The starting design was a 123-residue nanobody, modelled against a dinitrogenase iron-molybdenum cofactor biosynthesis protein from Bacillota. It sat side-on, with CDR2 and the nearby framework across a target loop and the adjoining helix. All structures and binding outcomes here were computed; none was measured.

Target: MKIAIPVNENKPGTDICASFGRAPYYMLHDTESKQTEYLANAAAQSQGGAGLRAAQFIIDSGAEAVLTVRCGQNAANVLNAAGVKIYQTTFDKADENLAAFQEGKLNLLTDIHPGFHKHS

Starting design: QVQLQESGGGLVQPGGSLRLSCAASGDISNLKAVGWYRQAPGHQRELVAVKYRGKDPFYTESVKGRFTISRDNARKMVYLQMNSLKPEDTAVYYCNARLRIRGAPGYSSQDYWGQGTQVTVSS

Predicted complex (target, then binder):
Amino acid sequence: MKIAIPVNENKPGTDICASFGRAPYYMLHDTESKQTEYLANAAAQSQGGAGLRAAQFIIDSGAEAVLTVRCGQNAANVLNAAGVKIYQTTFDKADENLAAFQEGKLNLLTDIHPGFHKHS
Amino acid sequence: QVQLQESGGGLVQPGGSLRLSCAASGDISNLKAVGWYRQAPGHQRELVAVKYRGKDPFYTESVKGRFTISRDNARKMVYLQMNSLKPEDTAVYYCNARLRIRGAPGYSSQDYWGQGTQVTVSS
Repeated sequence: MKIAIPVNENKPGTDICASFGRAPYYMLHDTESKQTEYLANAAAQSQGGAGLRAAQFIIDSGAEAVLTVRCGQNAANVLNAAGVKIYQTTFDKADENLAAFQEGKLNLLTDIHPGFHKHS
Repeated sequence: QVQLQESGGGLVQPGGSLRLSCAASGDISNLKAVGWYRQAPGHQRELVAVKYRGKDPFYTESVKGRFTISRDNARKMVYLQMNSLKPEDTAVYYCNARLRIRGAPGYSSQDYWGQGTQVTVSS
């Protein structure tokens, strides 16, 4: 299973990025191979639609789950339609959230926080 | 500005116990989380335990039930009690502290790391 996480840096020990669509990088972790890679987000500085472009980028990477602080409704709709599940992070570091996810400790984002001011 | 110093590592037989200590110096009033990480030869550094302010401790599955993270706020100490040690626990153990930087946009935070202490579990 491939898992995508918006992150601030392209190195181990990085913090998650609270901005889903404008994160500078996505950490992509494959639970089968145990390999981790960091993908630069070309849409981070786009004038608009960053959330939708990031959602498509994550789908194209083959991720089956996204761990994020928040996600805009339009991006969430695109991810859900592609079968990508969205989980809410509870820790600051990417590797902490990844460990919690693999133990079944993270909740689906849309089931708990319908949010009034989500970003895409 | 914050310094962390680990101690308590050493050589121990399988099934034994060790208590790692992490002494913090400097201003830790904005402490958000403390943690222990480890790195074995040929492996990437991995999470062992983390304790966020106001939350229960989280442990990786391989150490759950055997290791306990705790704090002594008055002494500025963080501990890792390691019981039922296995050869697979052999690693350099690093203390981590995460402080909130008040007044910065988005409540920025900063990590501090110790130098590491070696734990070797061998028969």

Numbering is sequential along each chain, not by an antibody scheme. The binder's Y52 lay at the centre, against the target's loop residues F91 and D92 and helix residue E96. Around it, the binder's K32, R98 and K64 paired with target acids, and its F58 covered a largely nonpolar patch.

The first variant combined R98→K and D111→N in CDR3. R98 had formed a salt bridge with the target's D92, and D111 with its K93. The result was a large predicted loss, with no reliable pose. Lysine offers fewer hydrogen bonds than arginine and asparagine is uncharged, so either pairing may have suffered.

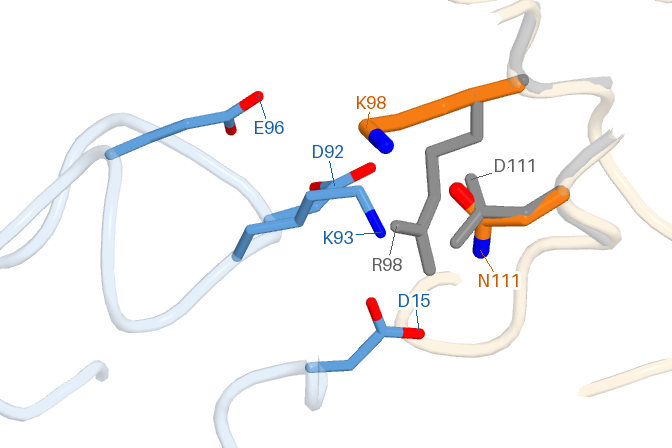
R98→K and D111→N laid onto the earlier pose near target D15, D92, K93 and E96, with old side chains gray, new ones orange and target residues blue. Throughout, dashed lines are the polar contacts of just the one model drawn; the text counts only contacts that most of the models share.

Y52→M replaced the CDR2 tyrosine that lay against the target's F91, D92 and E96, hydrogen-bonding to E96 and the D92 backbone. Predicted binding was much weaker, and the binder could not be placed with confidence. Methionine probably could not stand in for both a flat ring and a hydroxyl.

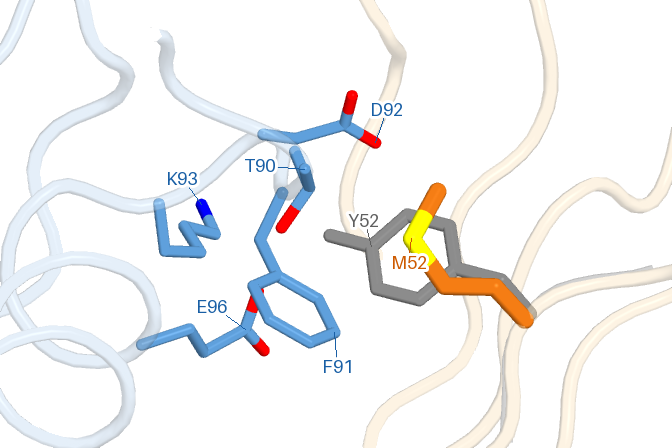
Y52→M beside target F91, D92 and E96.

Next came K32→F, Y52→F and F58→L. K32 in CDR1 had paired with the target's D92, Y52 had made the central hydrogen bonds, and F58 in CDR2 had touched target F91, A99, A100 and E103. The set was predicted to destabilize the complex severely, leaving no dependable pose. Removing a charge and a hydroxyl beside target acids was a plausible cause, though no substitution was isolated.

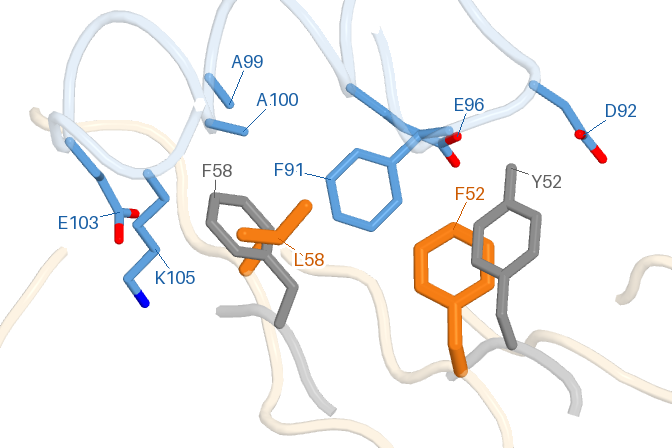
F58→L and Y52→F among target F91, D92, E96, A99, A100 and E103.

D111→S changed only the aspartate that paired with the target's K93 and lay near its like-charged D15. This brought a large predicted loss and an uncertain pose. In the starting design, the salt bridge apparently outweighed the repulsion.

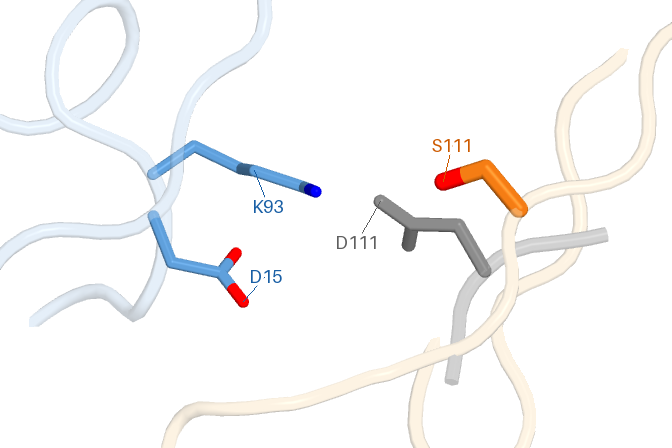
D111→S near target D15 and K93.

F58→I altered the residue covering the target's F91, A99, A100 and E103. Predicted binding was stronger, and this variant became the baseline. I58 kept F91 and both alanines and reached the target's K105. The pose shifted: binder K55 met F91, while at target E103 the backbone of binder Y59 took over hydrogen bonding from E61, whose acid was no longer close by. The smaller, branched side chain may have let the binder settle more snugly.

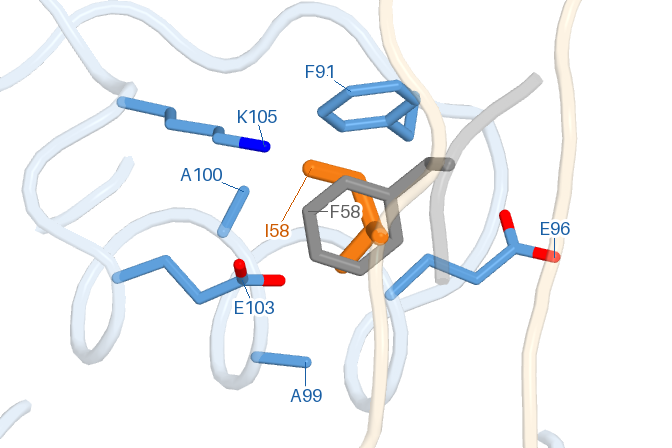
F58→I with target F91, A99, A100, E103 and K105.

Y59→H in CDR2 was paired with S109→N in CDR3. Y59 had bonded to the target's E103 through its backbone, and S109 had only grazed target D92. The pair was predicted to stabilize the complex and was carried forward. H59 kept the backbone bond, and N109 hydrogen-bonded to D92, a possible but untested source of the gain. Binder R98 moved away from the like-charged target K93. The binder's Y37 lost its bond to E96 and D111 its bridge to K93, so that bridge seemed dispensable in this setting.

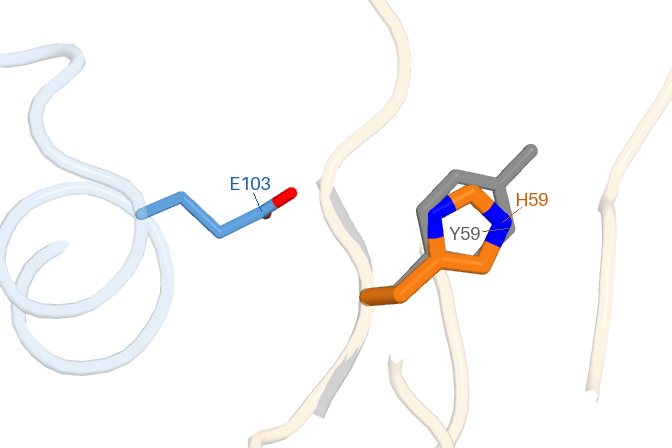
Y59→H beside target E103.

K55→F replaced a CDR2 lysine resting on the target's F91. Predicted binding was essentially unchanged, and the baseline stood. F55 touched both T90 and F91, while binder R98 again neared target K93. The extra packing evidently brought little net benefit.

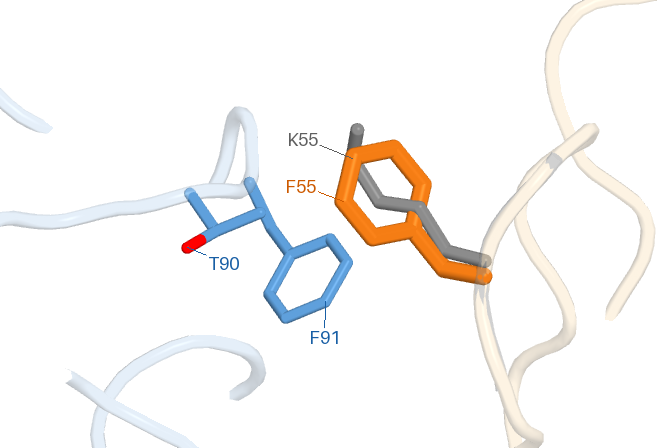
K55→F beside target T90 and F91.

V50→R, I58→L and H59→M were made together in CDR2. V50 had rested against the target's E96, I58 against F91, A99 and A100, and H59 had held the backbone bond to E103. The predicted loss was large. R50 formed a salt bridge with E96, L58 traded A99 for E96, and M59 kept the backbone bond. Binder R98 lost its own bridge to E96 and paired with target D15, D111 regained K93, and N109 let go of D92. A bulky arginine may have displaced existing partners of the acids, although the other substitutions could also have contributed.

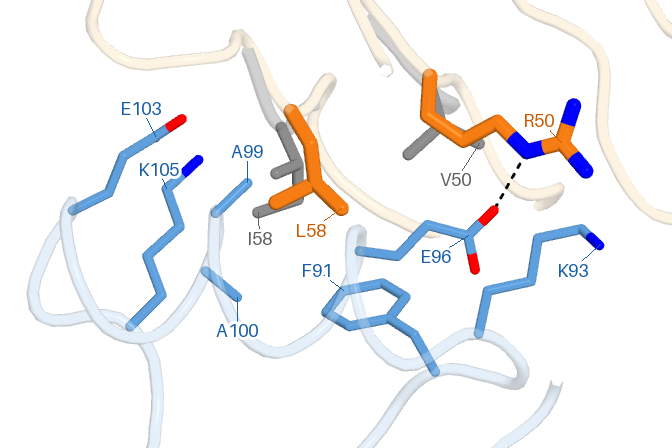
I58→L and V50→R near target F91, E96, A99 and A100.

Another variant carried K32→Y, H59→Y and N109→F. K32 and N109 had both engaged the target's D92, and H59 its E103. Predicted binding was far weaker, with no trustworthy pose. Replacing a lysine and an amide with aromatic rings plausibly left D92 short of polar partners.

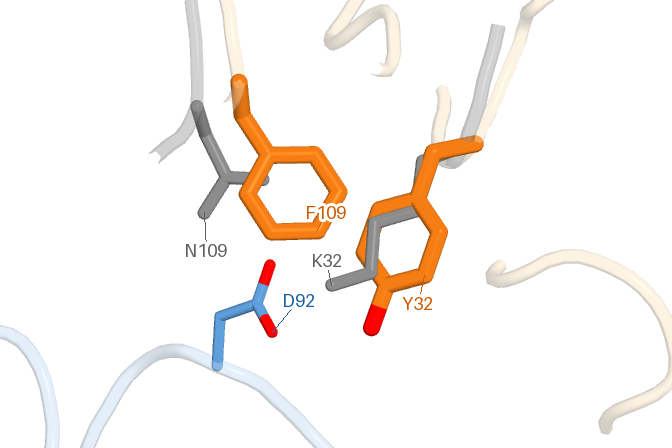
K32→Y and N109→F laid onto the earlier pose at target D92.

H59→K changed a residue whose link to the target's E103 ran through its backbone. It was predicted to destabilize the complex. K59 retained that bond but formed no salt bridge. Binder R98 approached target K93, yet it had also done so with K55→F at no net cost, so the contacts did not explain the loss.

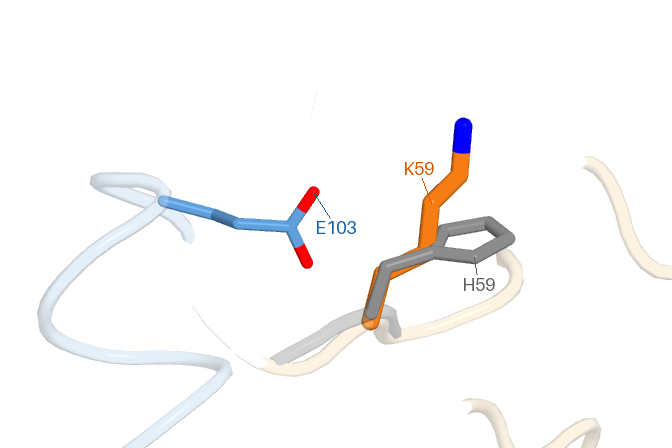
H59→K beside target E103.

I58→Y, H59→Y and Y107→F followed. I58 had filled the target's F91, A99 and A100 patch, H59 had bonded to E103, and Y107 in CDR3 had no lasting target contact. A large predicted loss resulted, and placement was unreliable. Tyrosine may have been too bulky at 58, consistent with the earlier preference for isoleucine over phenylalanine.

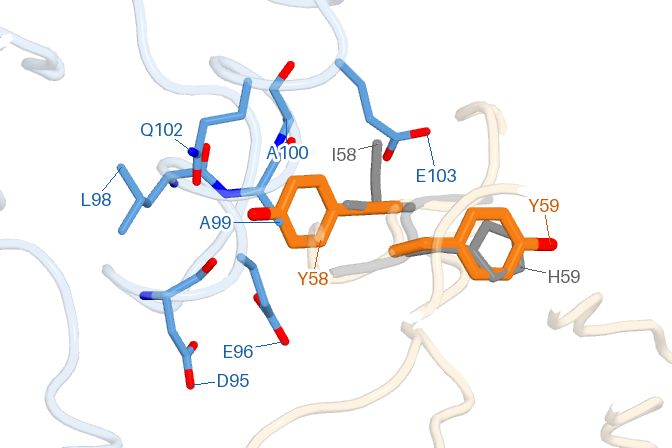
I58→Y and H59→Y laid onto the earlier pose near target E96, A99, A100 and E103.

I58→Y was then combined with R102→S and N109→Y. Besides the packing residue at 58, this changed a CDR3 arginine with no persistent contact and the asparagine bonded to the target's D92. Predicted binding fell sharply, without a well-defined pose. Crowding at 58 was again a candidate, as was losing the amide at 109.

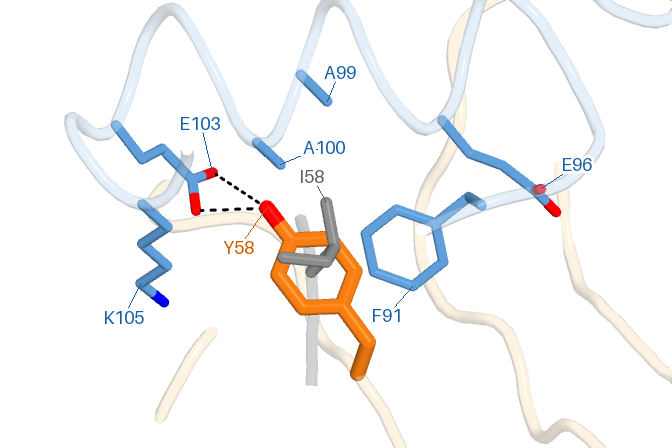
I58→Y near target F91, A99 and A100.

Y52→F and I58→S altered the binder's hydrogen-bonding tyrosine and its isoleucine, both of which touched the target's F91. They were predicted to destabilize the complex greatly, and no convincing pose emerged. Phenylalanine lacks the hydroxyl, and serine is small and polar for a nonpolar patch; either could have been responsible.

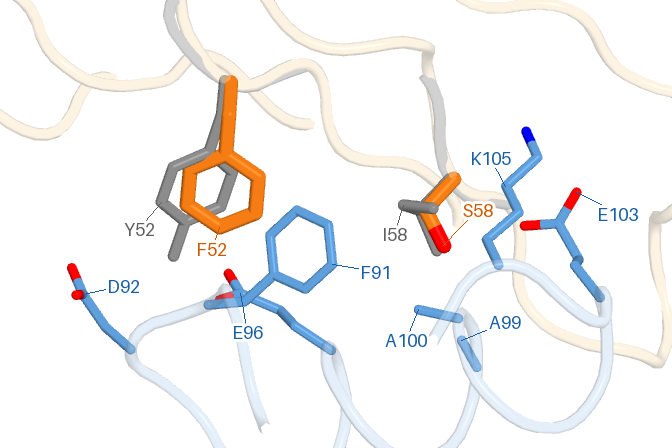
Y52→F and I58→S laid onto the earlier pose near target F91, D92, E96, A99 and A100.

K55→F was tried with R100→E and Y107→K. K55 had leaned on the target's F91, while the two CDR3 residues had no consistent target contact. This gave a predicted gain and a new baseline. F55 again touched T90 and F91, and neither E100 nor K107 found a steady partner. Since K55→F alone had been neutral, the gain probably required one or both CDR3 substitutions, but the contacts did not show why.

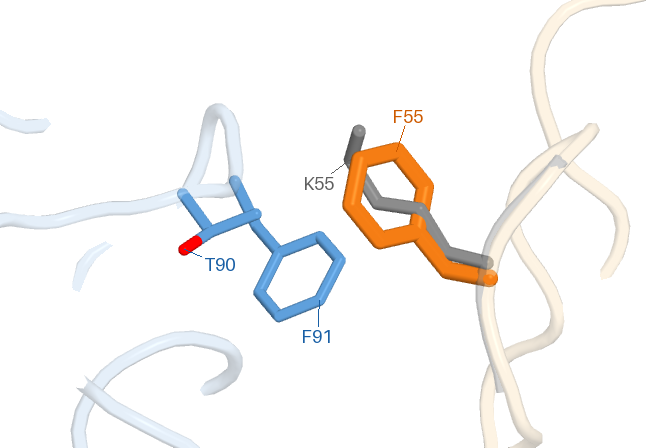
K55→F against target T90 and F91.

Y52→K put a positive charge in place of the ring that met the target's F91, D92 and E96. The predicted loss was large. K52 touched F91 and bonded to the T90 backbone, but engaged neither acid. Binder F55 lost F91, and new contacts from Y37, V50 and I58 did not compensate. Charge alone apparently could not replace the tyrosine's geometry.

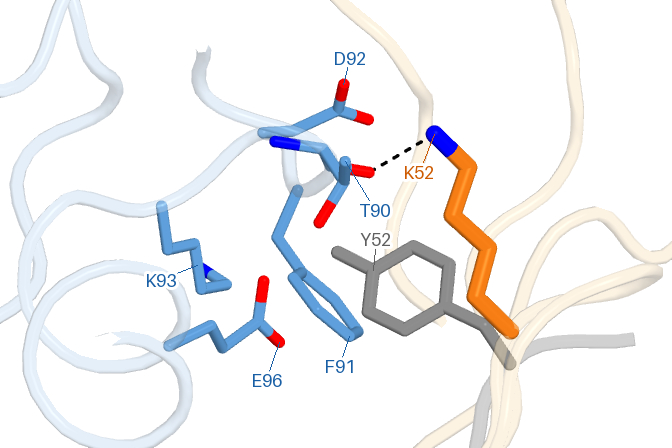
Y52→K near target T90, F91, D92 and E96.

Y52→N exchanged the same tyrosine, with its bonds to the target's D92 and E96, for a short amide. Predicted binding was much weaker. N52 touched only F91, although binder D111 recovered its bridge to target K93. Asparagine was probably too short to make the tyrosine's hydrogen bonds.

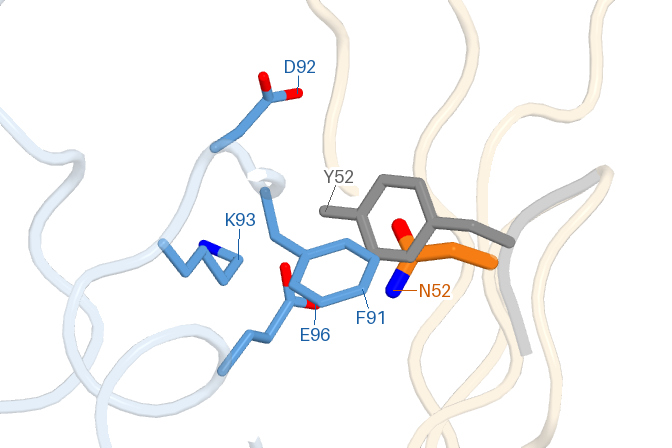
Y52→N near target F91, D92 and E96.

The best design overall carried K55→F, F58→I, Y59→H, R100→E, Y107→K and S109→N. Its predicted binding was far stronger than that of the starting design, and its interface was modelled with confidence.

Final design: QVQLQESGGGLVQPGGSLRLSCAASGDISNLKAVGWYRQAPGHQRELVAVKYRGFDPIHTESVKGRFTISRDNARKMVYLQMNSLKPEDTAVYYCNARLEIRGAPGKSNQDYWGQGTQVTVSS

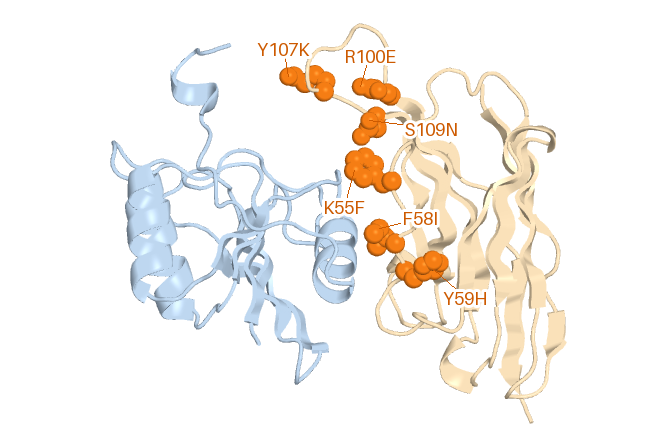
The whole final complex, with the target pale blue, the binder pale orange and side chains that differ from the start as orange spheres.

For this target, the predictions favor a binder that covers F91 while giving D92 and E96 well-placed polar partners. Tyrosine at binder position 52 did both, and methionine, lysine and asparagine each caused a large predicted loss there. The binder's K32 and N109 also served D92, and R98 bridged both acids, though none of these was tested alone. The target's F91, A99 and A100 patch favored a compact, branched hydrophobe, isoleucine, at binder position 58. Target E103 took a backbone bond from position 59, where histidine fared better than lysine, and position 55 accepted either lysine or phenylalanine. The predictions argue against replacing Y52 and, less directly, against aromatics at 32, 58 or 109, serine at 58, and arginine in place of the small V50.